# Mutating a minibinder against bacterial elongation factor Ts

The target is bacterial elongation factor Ts.

Target sequence: MEISVEQIKALREETGVSIGKCKEALTEASGDMEKARELLRDISAKAAAKKADRELGAGVVASYIHSNNTIGVLIKLACETDYVAKNDDFMTLANDIAMHIAAMGTESIEELLEQPFVKNPDVTIMKLIEEATLKIGERIEVAEFVRYTV

Starting binder: QNFDEAEALAELRGANIEDKVIWFEGLLDEINDDDSKDPADMALRKELRVAGMKALDLLKSGKASAAEIAQIEEAGVKIMRDFYRMKARRAQ

Here is the predicted structure of the unmutated complex.
Amino acid sequence: MEISVEQIKALREETGVSIGKCKEALTEASGDMEKARELLRDISAKAAAKKADRELGAGVVASYIHSNNTIGVLIKLACETDYVAKNDDFMTLANDIAMHIAAMGTESIEELLEQPFVKNPDVTIMKLIEEATLKIGERIEVAEFVRYTV
Amino acid sequence: QNFDEAEALAELRGANIEDKVIWFEGLLDEINDDDSKDPADMALRKELRVAGMKALDLLKSGKASAAEIAQIEEAGVKIMRDFYRMKARRAQ
Repeated sequence: MEISVEQIKALREETGVSIGKCKEALTEASGDMEKARELLRDISAKAAAKKADRELGAGVVASYIHSNNTIGVLIKLACETDYVAKNDDFMTLANDIAMHIAAMGTESIEELLEQPFVKNPDVTIMKLIEEATLKIGERIEVAEFVRYTV
Repeated sequence: QNFDEAEALAELRGANIEDKVIWFEGLLDEINDDDSKDPADMALRKELRVAGMKALDLLKSGKASAAEIAQIEEAGVKIMRDFYRMKARRAQ
């Protein structure tokens, strides 16, 4: 089964994953885009597992205010370097998770990681973090969050 | 395979910007896939990753000057050399 350049580019634009990883996934999937997406999800889980013991020396605090200021969230999203902490994709991830916690009433990190992401229920928050880890190449973890309601 | 700095530099210099981006992405994949637990290796991989990401981000910006592109090319070869020397020391 031949793999087209357009398929590789489309998968890369969709996922943010390197051309090499996208080509590898498409080759193993024999050109089936949906199977390639599944393979990249498996690759992202393995990449995250390999990084689980790395030191988290950097990160950001993000906030989200919801429902006419009756719900507020602060999240600490950790990574390894200050360079990644300034990365736009990393900041977007932190903001998205904060918004998710506000919307879903999440009470713990264990619960958070299992929840389908409110903006895309096809993936859990854990999977969202794993996909970011594959794209960025650093360990990423929700270190803590607080949620306030009135 | 054998690493030849002059050949790698010539290849990278001859590539258009898109192919330079692909080159750096491949190098970063190798660095990120390395799983050595040796503290010196872990520290070096972190340094090499940051250097590679800086180069890659500047290439992708579309705003790198000719002087900056030349510096990126030399940096890429140095990153590759340092990474493969690290791996060679482990393999003995």

Every structure and binding outcome here is computed, and none has been measured.

## Near target Thr81, Ser18 and Gly137

In round 1, the Lys46Arg variant, modelled with the target, seems to bind about as well as the starting design. On binder helix 3, lysine and arginine both rest against target Thr81, so the swap preserves both charge and contact. The starting design remains the running best.

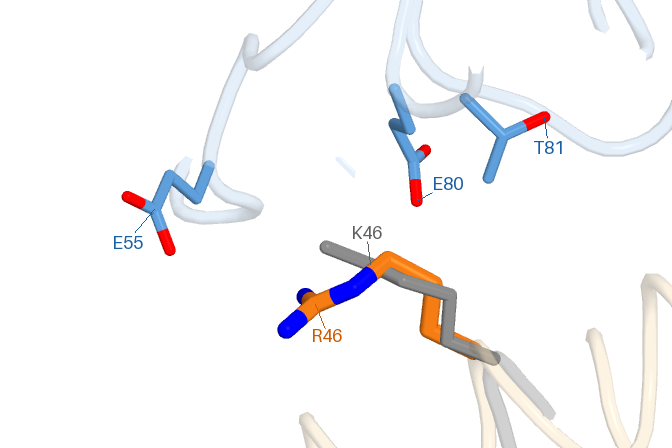
Lys46Arg near target Glu55, Glu80 and Thr81, with the old side chain gray, the new one orange and target residues blue. Dashes in these pictures mark polar contacts in a single prediction; some don't hold up in repeat predictions, and the text doesn't count them.

Round 2 makes the Asp29Trp mutation in binder helix 2, which decreases predicted affinity. Asp29 hydrogen-bonds to target Ser18 and lies against target Lys21, whereas the tryptophan variant cannot be placed reliably. A small acidic group probably suits this polar, positive patch better than a bulky neutral ring. Asp29 stays.

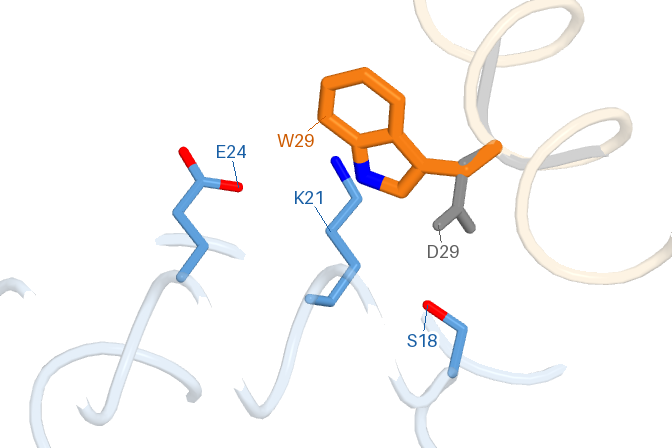
Asp29Trp, overlaid on the earlier design's pose, with target Ser18, Lys21 and Glu24.

In round 3, Asn32Trp in binder helix 2 is expected to leave affinity about the same. Asparagine touches target Gly137. Tryptophan also reaches target Ala47, Lys51 and Thr133, with backbone hydrogen bonds to target Lys51 and Arg54. Elsewhere, binder Lys46 gains a hydrogen bond to the backbone of target Glu80, while binder Asp29 loses touch with target Lys21. The broader contact brings no clear benefit, and the mutation is dropped.

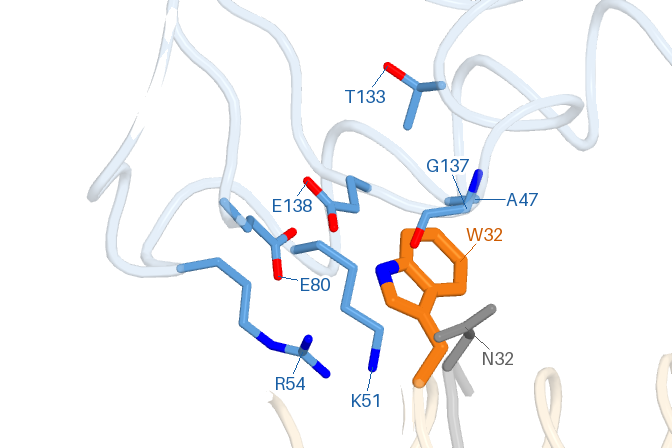
Asn32Trp among target Ala47, Lys51, Arg54, Thr133 and Gly137.

Round 4 tries Asp29Asn, which is modelled as a far weaker binder. No dependable pose remains to show the contacts with target Ser18 and Lys21. Asparagine is nearly the size of aspartate but neutral, which suggests that the negative charge beside Lys21 matters, and that tryptophan's trouble goes beyond bulk. The running best is unchanged.

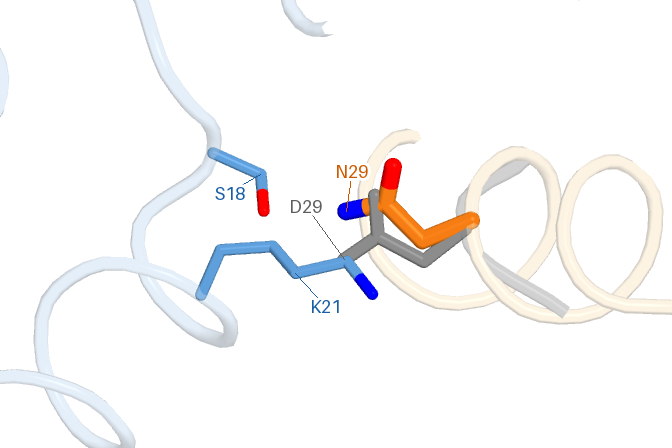
Asp29Asn, superimposed on the earlier design's pose, with target Ser18 and Lys21.

## The binder's loop and outer positions

In round 5, the Lys37Asp change in the binder's loop does not appreciably alter computed affinity. Lysine forms a salt bridge with target Asp53, while aspartate finds no lasting partner. That bridge seems to contribute little, as is common for ion pairs exposed to water. Lys37 is retained.

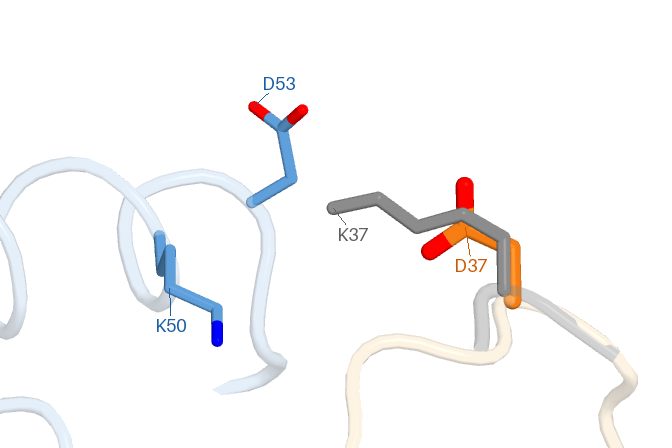
Lys37Asp beside target Lys50 and Asp53.

In round 6, Asp41Phe in binder helix 3 is expected to raise affinity. Neither residue makes a persistent contact with the target, so the contacts do not explain the gain. An effect on the binder's own fold is one possibility. This variant becomes the running best.

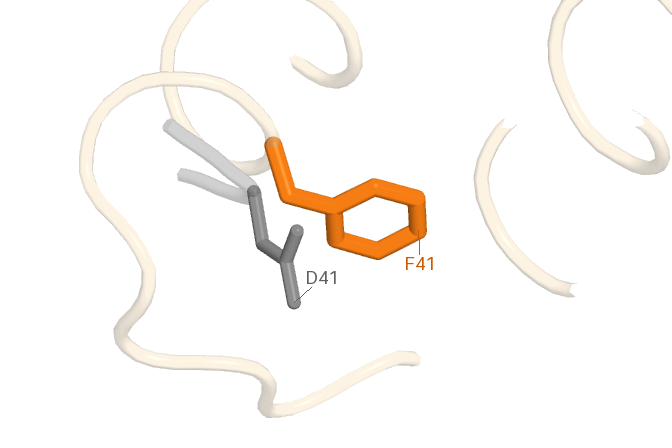
Asp41Phe, with no target residue close enough to draw.

Round 7 adds Asp4Asn in binder helix 1, and the modelled variant seems to bind much like the running best. Neither side chain engages the target, so removing this charge breaks no interface interaction. The mutation is not kept.

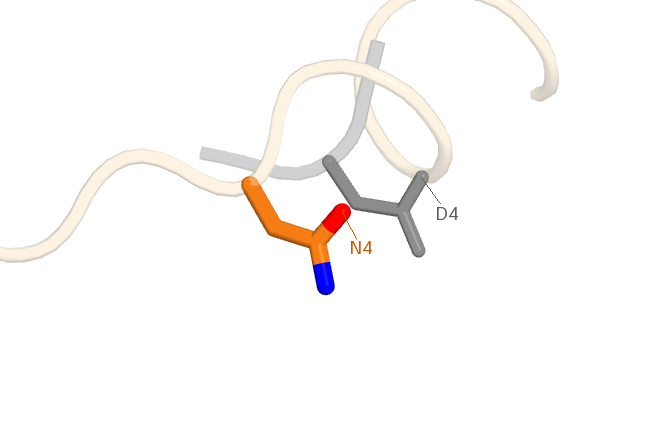
Asp4Asn, with no target residue within drawing range.

## Around target Arg12

In round 8, Lys60Arg in binder helix 3 makes essentially no difference to predicted affinity. Both residues put a positive charge close to target Arg12, so any repulsion presumably persists. Lys60 stays.

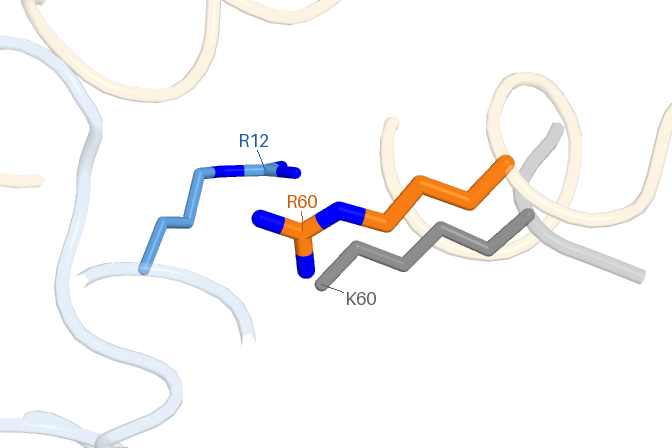
Lys60Arg next to target Arg12.

In round 9, Glu25Asp in binder helix 2 is expected to lower affinity. Glutamate forms a salt bridge with target Arg12 and sits against target Ser18, but the aspartate variant's placement is uncertain. Aspartate keeps the charge on a side chain one carbon shorter, so reach appears to matter here. The running best keeps Glu25.

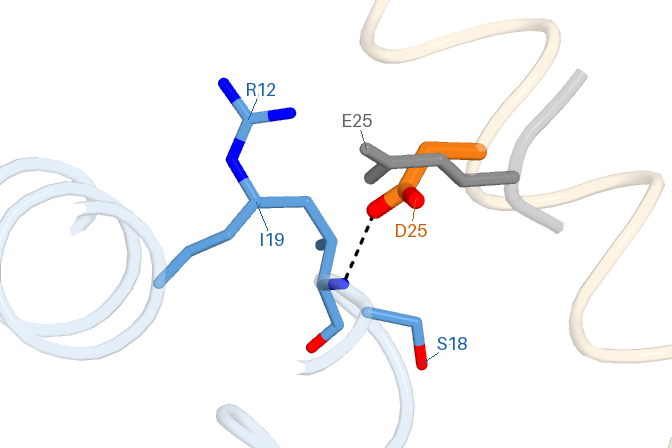
Glu25Asp with target Arg12, Ser18 and Ile19.

## Around target Arg54, Glu80 and Tyr83

Round 10 combines Asp34Met in the binder's loop with Lys46Arg, giving a variant modelled as a weaker binder. Binder residue 34 only grazes target Arg54 before and after, and residue 46 stays against target Thr81.

The shifts lie elsewhere. Binder Asp35 and Arg45 gain salt bridges to target Arg54 and Glu80, respectively, and binder Arg49 gains a hydrogen bond to the backbone of target Gly137. Meanwhile, binder Asp33 and Lys37 lose their bridges to target Lys21 and Asp53, and binder Asp35 leaves target Lys50. The trade may be unfavorable overall, but neither mutation can be blamed alone. The pair is discarded.

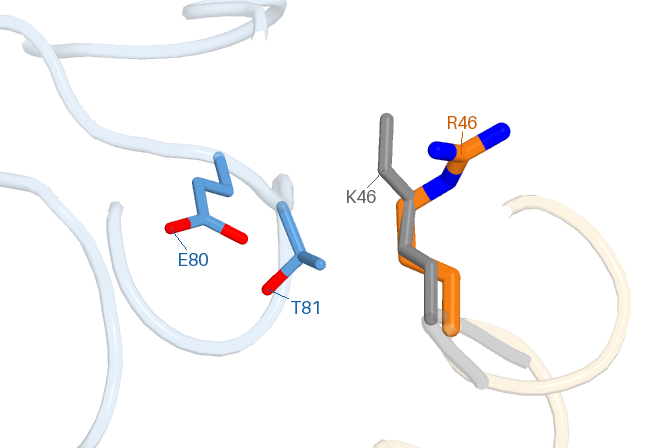
Lys46Arg with target Glu80 and Thr81.

Round 11 pairs Asp34Met with Arg45Met in binder helix 3, and together they increase predicted affinity. Binder residue 34 goes from brushing target Arg54 to making a backbone hydrogen bond with it. Binder Arg45 holds a positive charge near that same arginine, whereas Met45 is neutral and has no stable target contact. Relief of repulsion may let the loop settle against Arg54, although neither mutation is tested alone. The bridge from binder Lys37 to target Asp53 is lost, again looking dispensable. Both mutations join Phe41 in the running best.

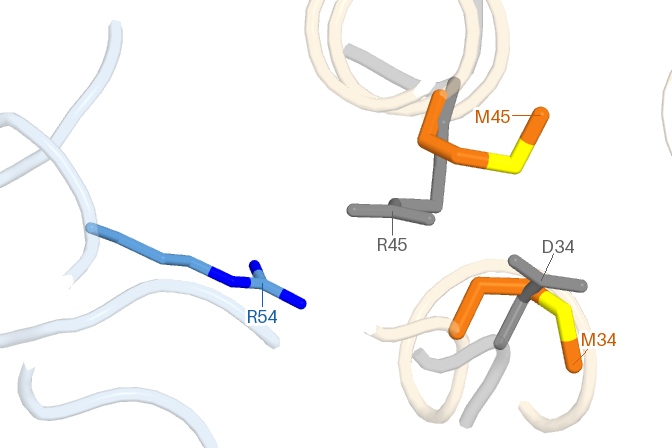
Asp34Met and Arg45Met around target Arg54.

In round 12, the reversion Met34Asp plus Asp57Phe in binder helix 3 is expected to lower affinity sharply. In the running best, Met34 has its backbone bond to target Arg54 and Asp57 hydrogen-bonds to target Tyr83. The variant has no trustworthy pose. Phenylalanine cannot replace aspartate's hydrogen bond, which may account for some of the loss, but the reversion could also contribute. Neither is carried forward.

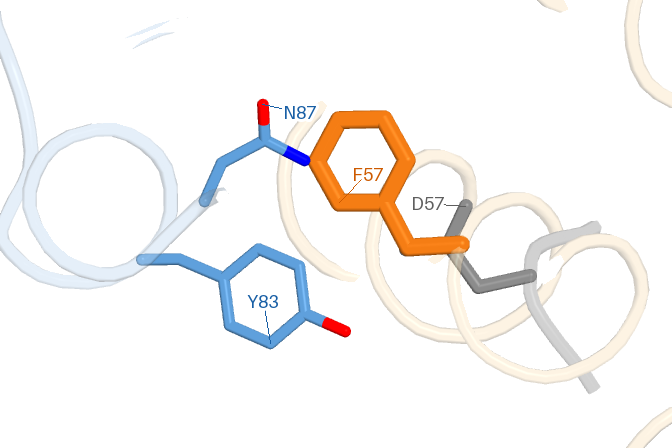
Asp57Phe near target Tyr83 and Asn87.

## The helices facing target Arg12 and Thr81

In round 13, the Glu25Gly variant, modelled in the complex, appears to bind more weakly. Glycine has no side chain, and the contacts with target Arg12 and Ser18 disappear. It also tends to destabilize helices. Together with Glu25Asp, this points to a need for an acid long enough to reach Arg12, and Glu25 stays.

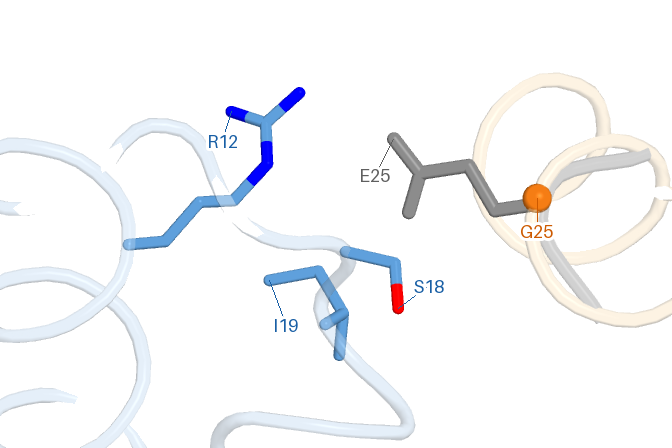
Glu25Gly with target Arg12, Ser18 and Ile19.

Round 14 puts Lys46Glu and Val50Pro into binder helix 3, greatly decreasing computed affinity. Lys46 touches target Thr81, and Val50 nestles against target Thr81 and Tyr83, but the double mutant cannot be positioned with confidence. Glutamate may be repelled by target Glu80, and proline may distort the helix. Their effects cannot be separated, and both are dropped.

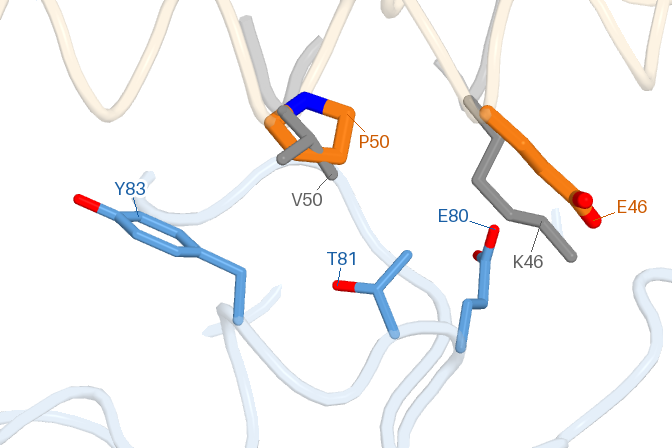
Lys46Glu and Val50Pro, overlaid on the earlier design's pose, with target Glu80, Thr81 and Tyr83.

In round 15, Lys46Arg on its own is expected to raise the running best's affinity. Where lysine touches target Thr81, arginine now also lies against target Glu80, and binder Arg49 gains a hydrogen bond to the backbone of target Gly137. The same mutation is neutral in round 1 and part of an unfavorable pair in round 10, so its value seems to depend on its surroundings. Perhaps replacing the binder's neighboring Arg45 leaves Glu80 more available to it. Arg46 is kept.

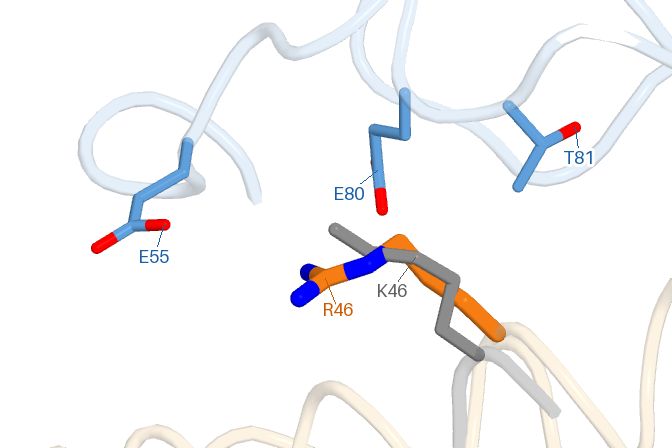
Lys46Arg alongside target Glu55, Glu80 and Thr81.

## The whole interface

The overall best design carries Asp34Met, Asp41Phe, Arg45Met and Lys46Arg. It is predicted to bind far better than the start, and its interface is modelled with confidence.

Final binder: QNFDEAEALAELRGANIEDKVIWFEGLLDEINDMDSKDPAFMALMRELRVAGMKALDLLKSGKASAAEIAQIEEAGVKIMRDFYRMKARRAQ

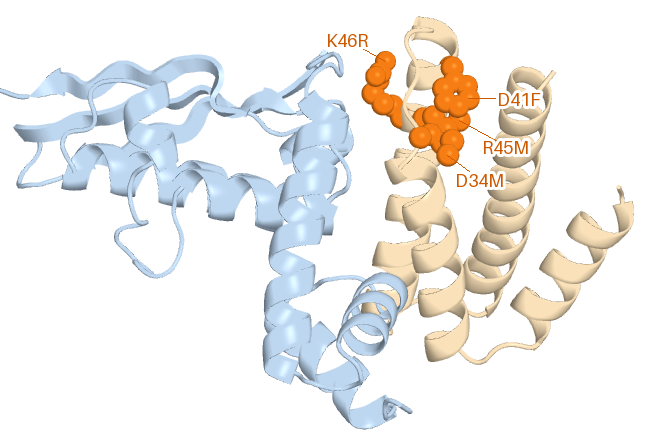
The final complex, with the target pale blue, the binder pale orange and side chains that differ from the start shown as orange spheres.

On binder helix 2, the predictions favor acids of the appropriate length: glutamate at 25 for target Arg12, and aspartate at 29 for target Ser18 and Lys21. Binder Glu18 pairs with target Lys9 and binder Ile22 covers target Ile19, though neither is varied.

On helix 3, they favor arginine at 46 against target Glu80 and Thr81, once the other retained mutations are present. Binder Arg49, also never varied, bridges target Glu80 and Glu138. Around target Tyr83, binder Val50, Met53 and Lys54 supply packing and Asp57 a hydrogen bond. Near target Arg54, the favored combination is methionine at both binder positions 34 and 45. Binder Phe41 helps for reasons the contacts do not reveal.

The predictions argue against shortening binder Glu25 or replacing Asp29 with a neutral residue. On the weaker evidence of paired mutations, they also discourage an acid at 46, proline at 50 and phenylalanine at 57.